Side-chain substitutions in a nanobody against phosphoribosylformylglycinamidine synthase 2

The target was the phosphoribosylformylglycinamidine synthase 2 protein from Alphaproteobacteria.

Target sequence: MHMMRIITLLTLFFLIFPNQTFAQINIEKGKVVYFFKNECKDIEGAMKKYEKLFEYQFKNQPKPQVSRCGRLNDGMMGCVVVTNSVEDYEANVAWQENDDQWNTLIREGWRVCEVDDFGFQLDILRLE

Starting nanobody, numbered sequentially along the chain: EVQLVESGGGVVQPGGSLRLSCAASGFTIKYFNLYWYRQAAGIERELIASIDVDGITNYADSVKGRFTISRDNSENTMYLQMNSLRAEDTGLYYCVKDSGFRASDNLDGGVWGQGTLVTVSS

Backbone model:
């Protein structure tokens, strides 16, 4: 009787969460994407610093935001930031502009790249 | 809300001095490059002084040796000391914050104050 209950619960679990097996990649209309590009002497080292920065932002920023960095084909570093709206992004930036720890962490990444403060190009893409 | 409020402008005779102040709110000035611009009537804005996050300063040739930019991080305030003033220094003086990470449509190179008027009368 206990073995039949366990099998039934496992079967129901798979029926309740079908999307976790075959998740699709979604790009949602209305999101705003902020693409930062810079030269970087040590991309792997900078990405380690930015992991700490992104963890700190996630815990402390007032609005939802996701961030991810990677290597561009031309050898530069690129970072993607996504928010639900420009207003959310600007609220997070306003918080960043007053947070000592955030400013420490971002500059640790810039120093590993050996770039000047704010030494990036920014492109903004509104997903329509 | 980010705000920059200039003060200290006024009427002064040639050879005189003025000290302009730029009180900042909504951001911590020590993390940003800051600038003084001026605009005479009918002329485009001129960058006259800058101070970077490391305290390194730069000046336009027209003011070099007469003007000094500085900041007081504890007061969240930037200054422009203007000495040996000349008639051609007459204009509206703006303090400007580097845009940083802001995505605003302000494409004039930063967040701007309202300006303070300096008049050097002959």
């Amino acid at each position: 009787m206990h073995m039949m209950r366990i099998i039934t619960l496992l079967t129901l679990f798979f029926l309740i969460f079908p999307n976790q097996t075959f998740a699709q990649i979604n790009i949602e209309k209305g999101k705003v994407v902020y693409f930062f590009k810079n030269e970087c002497k040590d991309i792997e080292g900078a990405m380690k610093k930015y992991e700490k920065l992104f963890e700190y932002q996630f815990k402390n920023q007032p609005k939802p935001q996701v961030s991810r960095c990677g290597r561009l084909n031309d050898g530069m570093m690129g970072c993607v930031v996504v928010t639900n709206s420009v207003e959310d992004y600007e609220a997070n930036v306003a918080w960043q502009e007053n947070d000592d720890q955030w400013n420490t962490l971002i500059r640790e990444g810039w120093r590993v790249c050996e770039v000047d403060d704010f030494g990036f190009q920014l492109d903004i893409l509104r997903l329509e | 809300e980010v705000q920059l409020v200039e003060s200290g402008g006024g009427v002064v005779q040639p050879g005189g001095s003025l000290r302009l102040s730029c009180a900042a709110s909504g951001f911590t000035i020590k993390y940003f490059n800051l600038y003084w611009y001026r605009q005479a009537a009918g002329i485009e804005r001129e960058l006259i002084a800058s101070i970077d996050v490391d305290g390194i300063t730069n000046y336009a040739d027209s003011v070099k040796g007469r003007f000094t930019i500085s900041r007081d991080n504890s007061e969240n305030t930037m200054y422009l000391q203007m000495n040996s003033l000349r008639a051609e220094d007459t204009g509206l003086y703006y303090c400007v914050k580097d845009s940083g990470f802001r995505a605003s449509d302000n494409l004039d190179g930063g967040v701007w104050g309202q300006g303070t008027l300096v008049t050097v009368s002959s």

All structures and outcomes were computed rather than measured, with each effect judged by comparing predicted interfaces.

1. The first candidate made Y31N in the starting nanobody, which was the initial template (the best design so far). Binder Y31, in CDR1, lay against target D100, N103 and R107 and hydrogen-bonded to D100. Put simply, Y31N was predicted to make the binder stick far less tightly. N31 kept the N103 contact and a backbone hydrogen bond to R107 but lost D100, and binder T28 lost its hydrogen bonds to target N98. A broad ring probably helped to seat this loop.

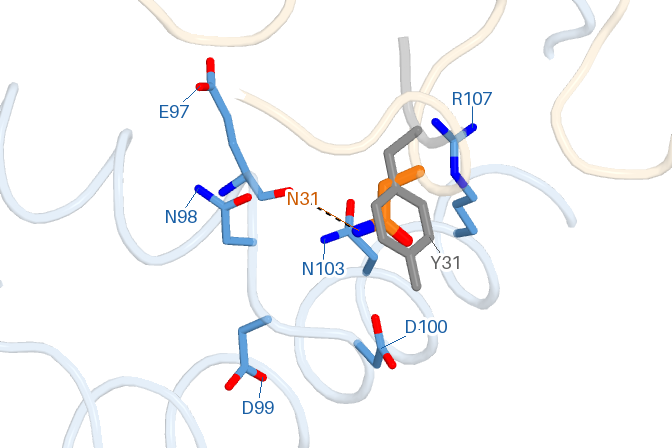
Y31N, with the old side chain in gray, the new one in orange, and target residues including D100, N103 and R107 in blue. The close-ups each come from a single predicted structure, whose polar contacts are dashed; the text counts only contacts that most of the models share.

2. F101V changed a CDR3 residue that sat in a hydrophobic pocket formed by target F36, V93, W102, I106, W110, F118 and F120. Predicted affinity after F101V stood below that of the template. Valine kept a backbone hydrogen bond to target Y89 but packed only against W102 and W110, and the nanobody shifted on the target. It was probably too small to fill the pocket.

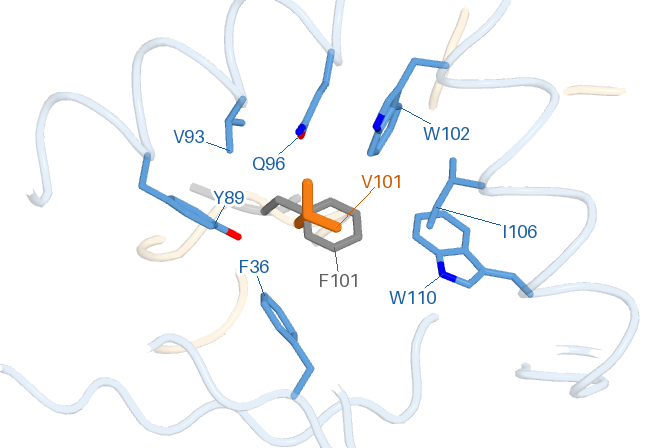
F101V among target F36, Y89, V93, W102, I106 and W110.

3. A103L enlarged a CDR3 residue that touched target Y34 and Y89 and made a backbone hydrogen bond to E90. Binding after A103L was predicted to improve. Leucine kept both tyrosine contacts and reached target I124. The added nonpolar contact apparently outweighed the loss, in this model, of that hydrogen bond and of the salt bridge from binder R102 to target E90. A103L was carried forward.

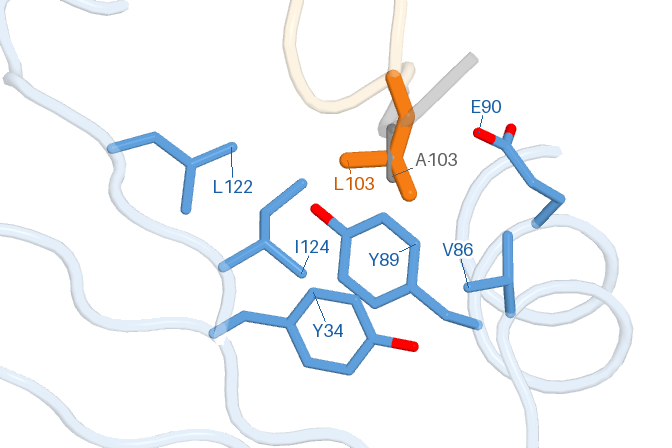
A103L beside target Y34, Y89, E90 and I124.

4. This candidate combined Y31F and G110L. Binder Y31 hydrogen-bonded to target D100 and rested against N103 and R107, while G110, in CDR3, had no consistent target contact. In this variant, modelled recognition of the target was improved over the template. F31 lay against target N98, D99, D100 and N103, and binder K30 gained a salt bridge to D100. Removing the hydroxyl may have freed that carboxylate for the lysine while preserving the ring. L110 made no lasting contact, but its contribution could not be separated. Both substitutions entered the template.

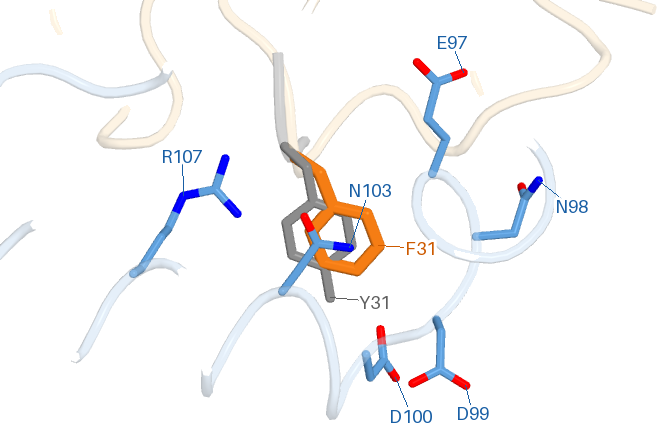
Y31F beside target N98, D99, D100, N103 and R107.

5. F31N was paired with D98P. Binder F31 covered target N98, D99, D100 and N103, and binder D98, in CDR3, only grazed target F118. With these substitutions, the target was expected to find the binder a looser partner. P98 packed against F118 and N31 hydrogen-bonded to the backbone of target E97, but binder G26 and T28 lost hydrogen bonds to the target. Given candidate 1, removal of the ring was the likelier cause.

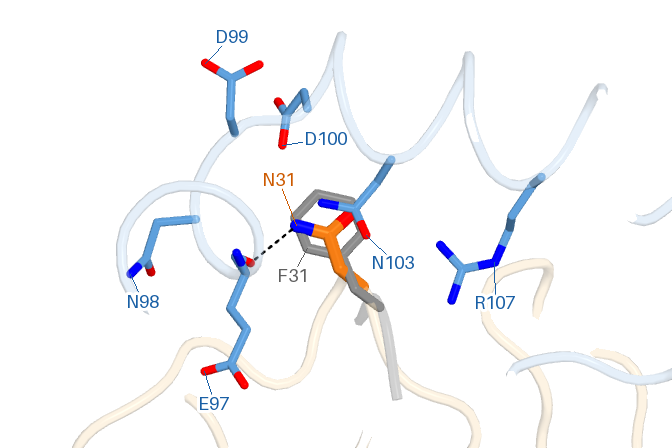
F31N near target E97, N98, D100, N103 and R107.

6. F32R and R102K changed two binder neighbours of target E97: F32 leaned on it and on target F118, and R102 formed a salt bridge with it. The pair greatly weakened computed binding. R32 made its own salt bridge to E97, but K102 merely brushed target E90 and V93, and binder F27 and T28 lost contacts. Positive charge near E97 was apparently insufficient without the matching geometry, although neither substitution was tested alone.

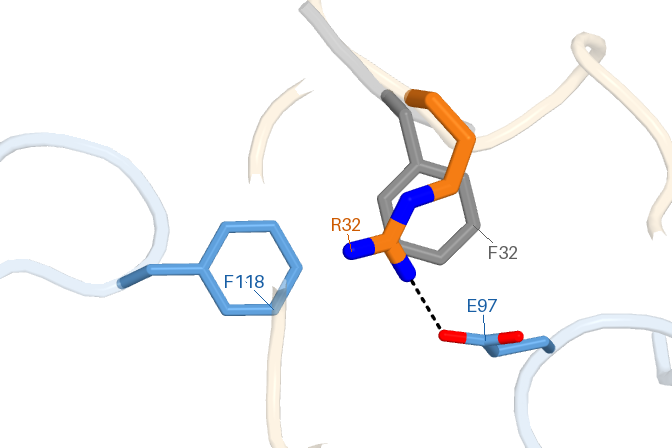
F32R next to target E97 and F118.

7. D98P was next combined with L107S, also in CDR3. Binder D98 only skimmed target F118, and L107 had no regular contact. In short, the pair was predicted to make the binder hold the target more tightly. P98 settled against F118, S107 made no regular contact, and binder L103 lost its contact with target Y34. Proline may have offered a better nonpolar surface or stiffened the loop, though L107S could also have contributed. Both were kept in the template.

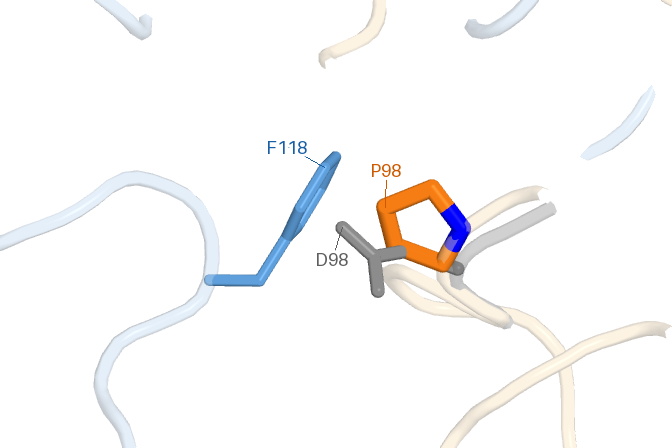
D98P next to target F118.

8. F32W and F101T were made together. Binder F32 touched target E97 and F118, and F101 occupied the hydrophobic pocket. Computed affinity stood far below that of the template. W32 contacted target E97 and D117. T101 hydrogen-bonded to target Q96 but packed only against F36, and binder T28 lost its bonds to target N98. An underfilled pocket was a likely cause, with the bulkier W32 possibly adding to the cost.

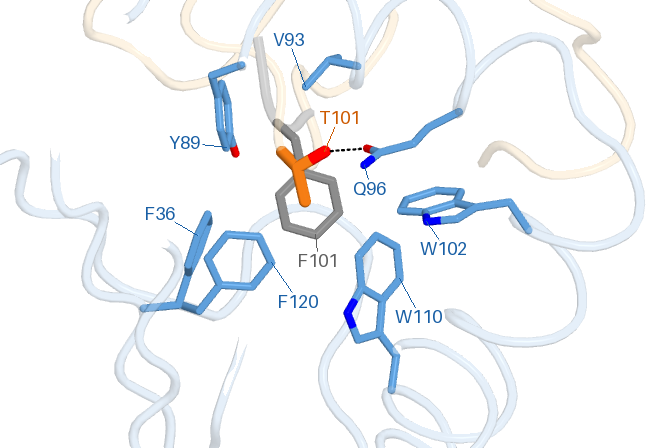
F101T among target F36, Y89, Q96 and W102.

9. F101V was made alone again, now in the current template, where binder F101 still spanned the same pocket. Predicted binding after F101V was sharply reduced. Valine packed only against target F36 and V93, and binder F32 and L103 also lost contacts. The backbone hydrogen bond to target Y89 survived, which suggested that the value of this position lay largely in its side chain.

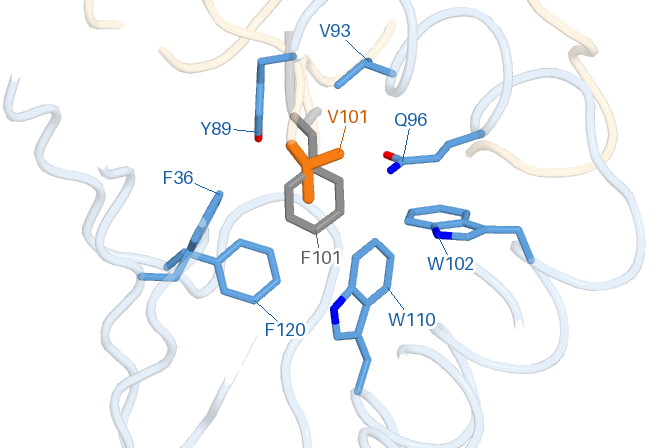
F101V with target F36, Y89, V93, W102, W110 and F120.

10. I29L in CDR1 and S104T in CDR3 altered binder residues with no persistent target contact. The target was predicted to find this binder an essentially unchanged partner. Neither new residue engaged the target, although binder L103 lost its contact with target V86. These conservative changes outside the contact surface seemed to be tolerated, and the template stayed as it was.

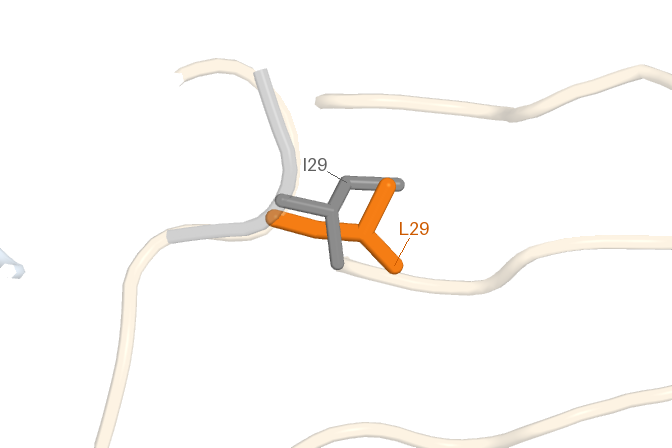
I29L, with no target residue close enough to be drawn.

11. R102Y and L103F placed adjacent aromatic rings in CDR3. Binder R102 had lain along target V93 and formed a salt bridge with E97, while L103 had touched target V86, Y89, E90 and I124. These substitutions severely weakened predicted binding. The binder could not be placed reliably on the target, so no new contacts could explain the result. Lost charge pairing and crowding were both possible.

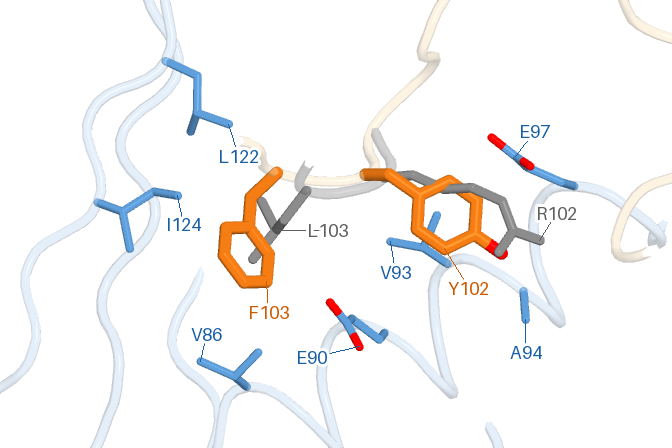
R102Y and L103F near target V86, E90, V93, E97 and I124.

12. R102L and L103G changed the same binder positions, where arginine paired with target E97 and leucine covered the patch around target Y89 and I124. In this variant, modelled recognition was far poorer than in the template. L102 only grazed target L122, G103 scarcely reached I124, and binder T28 and F31 lost contacts with target N98. Losing both the salt bridge and the leucine packing probably loosened this stretch of CDR3.

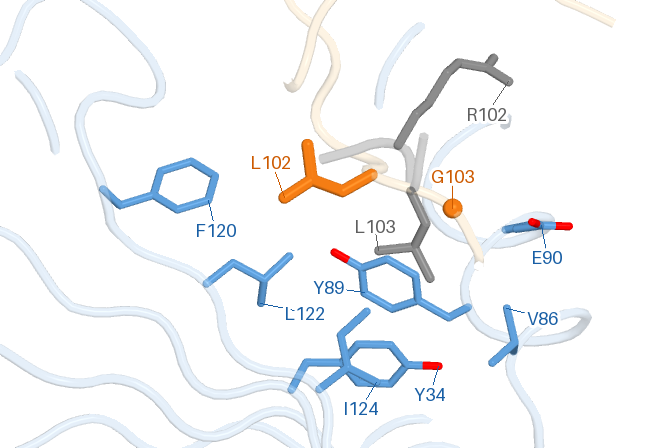
R102L and L103G near target Y89, E90, L122 and I124.

13. K30E came with G100Y. Binder K30 formed a salt bridge with target D100, and binder G100 lightly touched target F118 and F120. Put simply, the binder was predicted to stick less tightly. Y100 hydrogen-bonded to target R107 and D117 and lay against W110, but E30 had no stable partner, and binder F32 and F101 both lost contact with target F118. Repulsion from D100, disturbed packing, or both may have outweighed the new contacts.

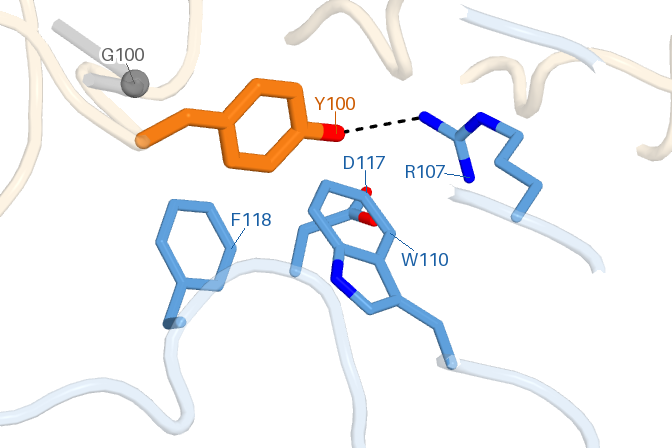
G100Y beside target R107, W110, D117 and F118.

14. K30T and L103R replaced the binder lysine that paired with target D100 and the leucine that touched target V86, Y89, E90 and I124. Expected affinity fell far below that of the template. T30 made no lasting contact, while R103 met target L122 and hydrogen-bonded to the backbone of F120. Binder F27 and T28 also lost contacts. A charged side chain probably suited the largely nonpolar patch poorly, but the missing salt bridge could have mattered too.

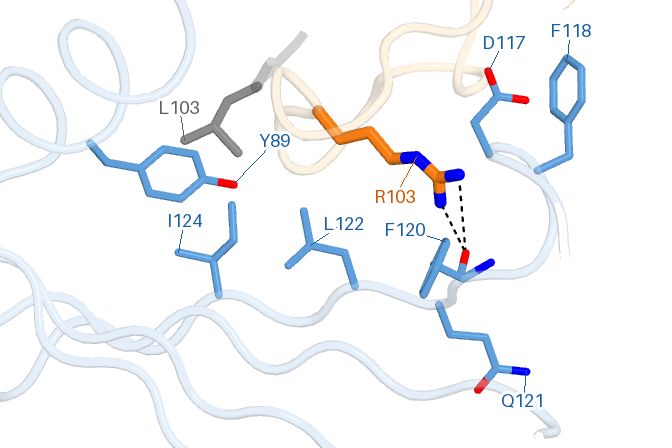
L103R near target Y89, F120, L122 and I124.

15. G26R accompanied R102T. Binder G26, in CDR1, made a backbone hydrogen bond to target N98, and R102 engaged target V93 and E97. Binding after these substitutions was computed to be much reduced. R26 found no stable contact, T102 made a hydrogen bond to E97 in place of the salt bridge, and binder F27 and T28 lost their hold on E97. Threonine lacked arginine's charge and reach, and CDR1 may have needed glycine's backbone freedom, but the two effects were not separated.

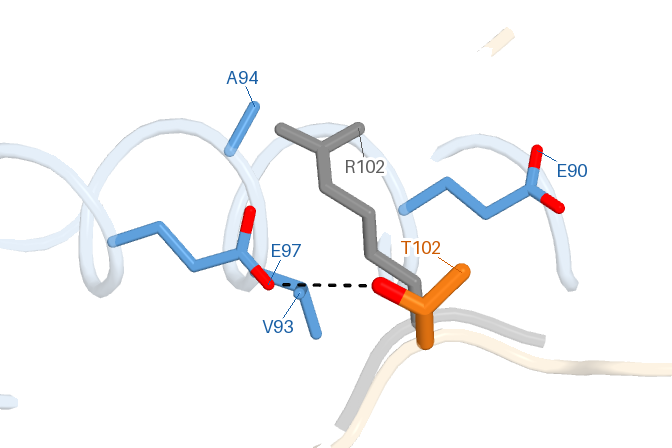
R102T beside target E90, V93, A94 and E97.

16. F101R replaced the binder ring in the target's hydrophobic pocket with a long, charged side chain. In this variant, predicted recognition was far poorer than in the template. R101 still touched target F36, V93, W102 and F118 and hydrogen-bonded to Q96, but no longer packed against I106, W110 or F120. The new hydrogen bond probably could not repay the lost packing and the cost of burying a charge.

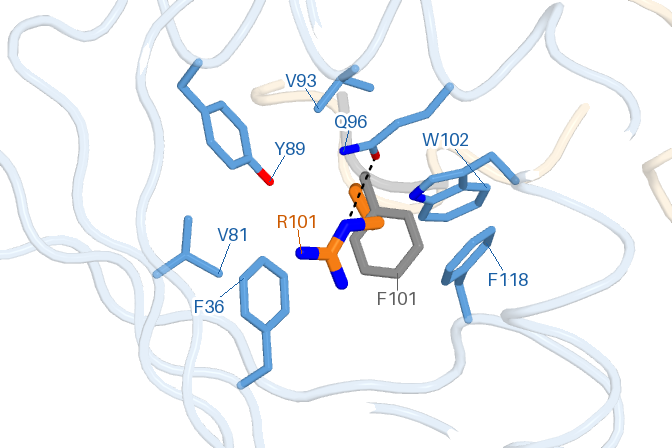
F101R among target F36, V93, Q96, W102 and F118.

The best design overall was candidate 7, which carried Y31F, D98P, A103L, L107S and G110L. It was predicted to bind far better than the starting nanobody, and its interface was modelled with confidence.

Final sequence: EVQLVESGGGVVQPGGSLRLSCAASGFTIKFFNLYWYRQAAGIERELIASIDVDGITNYADSVKGRFTISRDNSENTMYLQMNSLRAEDTGLYYCVKPSGFRLSDNSDGLVWGQGTLVTVSS

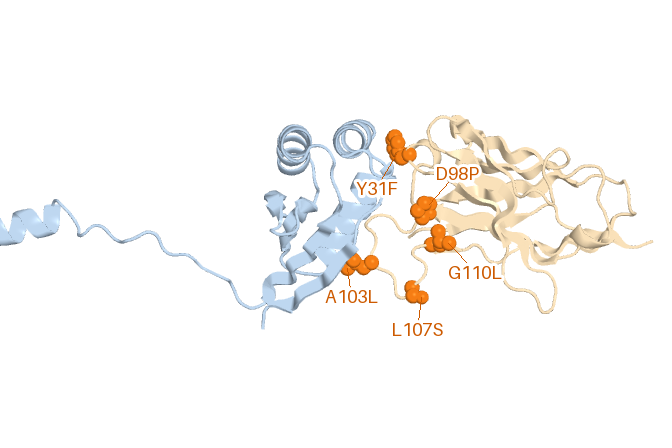
The whole final complex, with the target in pale blue, the binder in pale orange, and the side chains that differ from the start as orange spheres.

In CDR3, the predictions favored phenylalanine at binder position 101, filling the aromatic-rich target pocket around F36, W102, W110 and F120. They also favored leucine over alanine at 103, against target V86, Y89 and I124. Arginine at 102, which joined binder K97 in pairing with target E97, and proline at 98, against target F118, appeared useful as well, although that evidence came only from paired substitutions.

In CDR1, the predictions favored an aromatic ring at position 31, lying against target D100 and N103. The best design also kept K30 paired with target D100, F32 against target E97 and F118, and the G26 to T28 segment hydrogen-bonded to target E97 and N98. They disfavored small or charged residues at 101, asparagine at 31, and every tested pair that replaced K30, F32, R102 or L103. New hydrogen bonds did not rescue candidates that gave up this packing and charge pairing.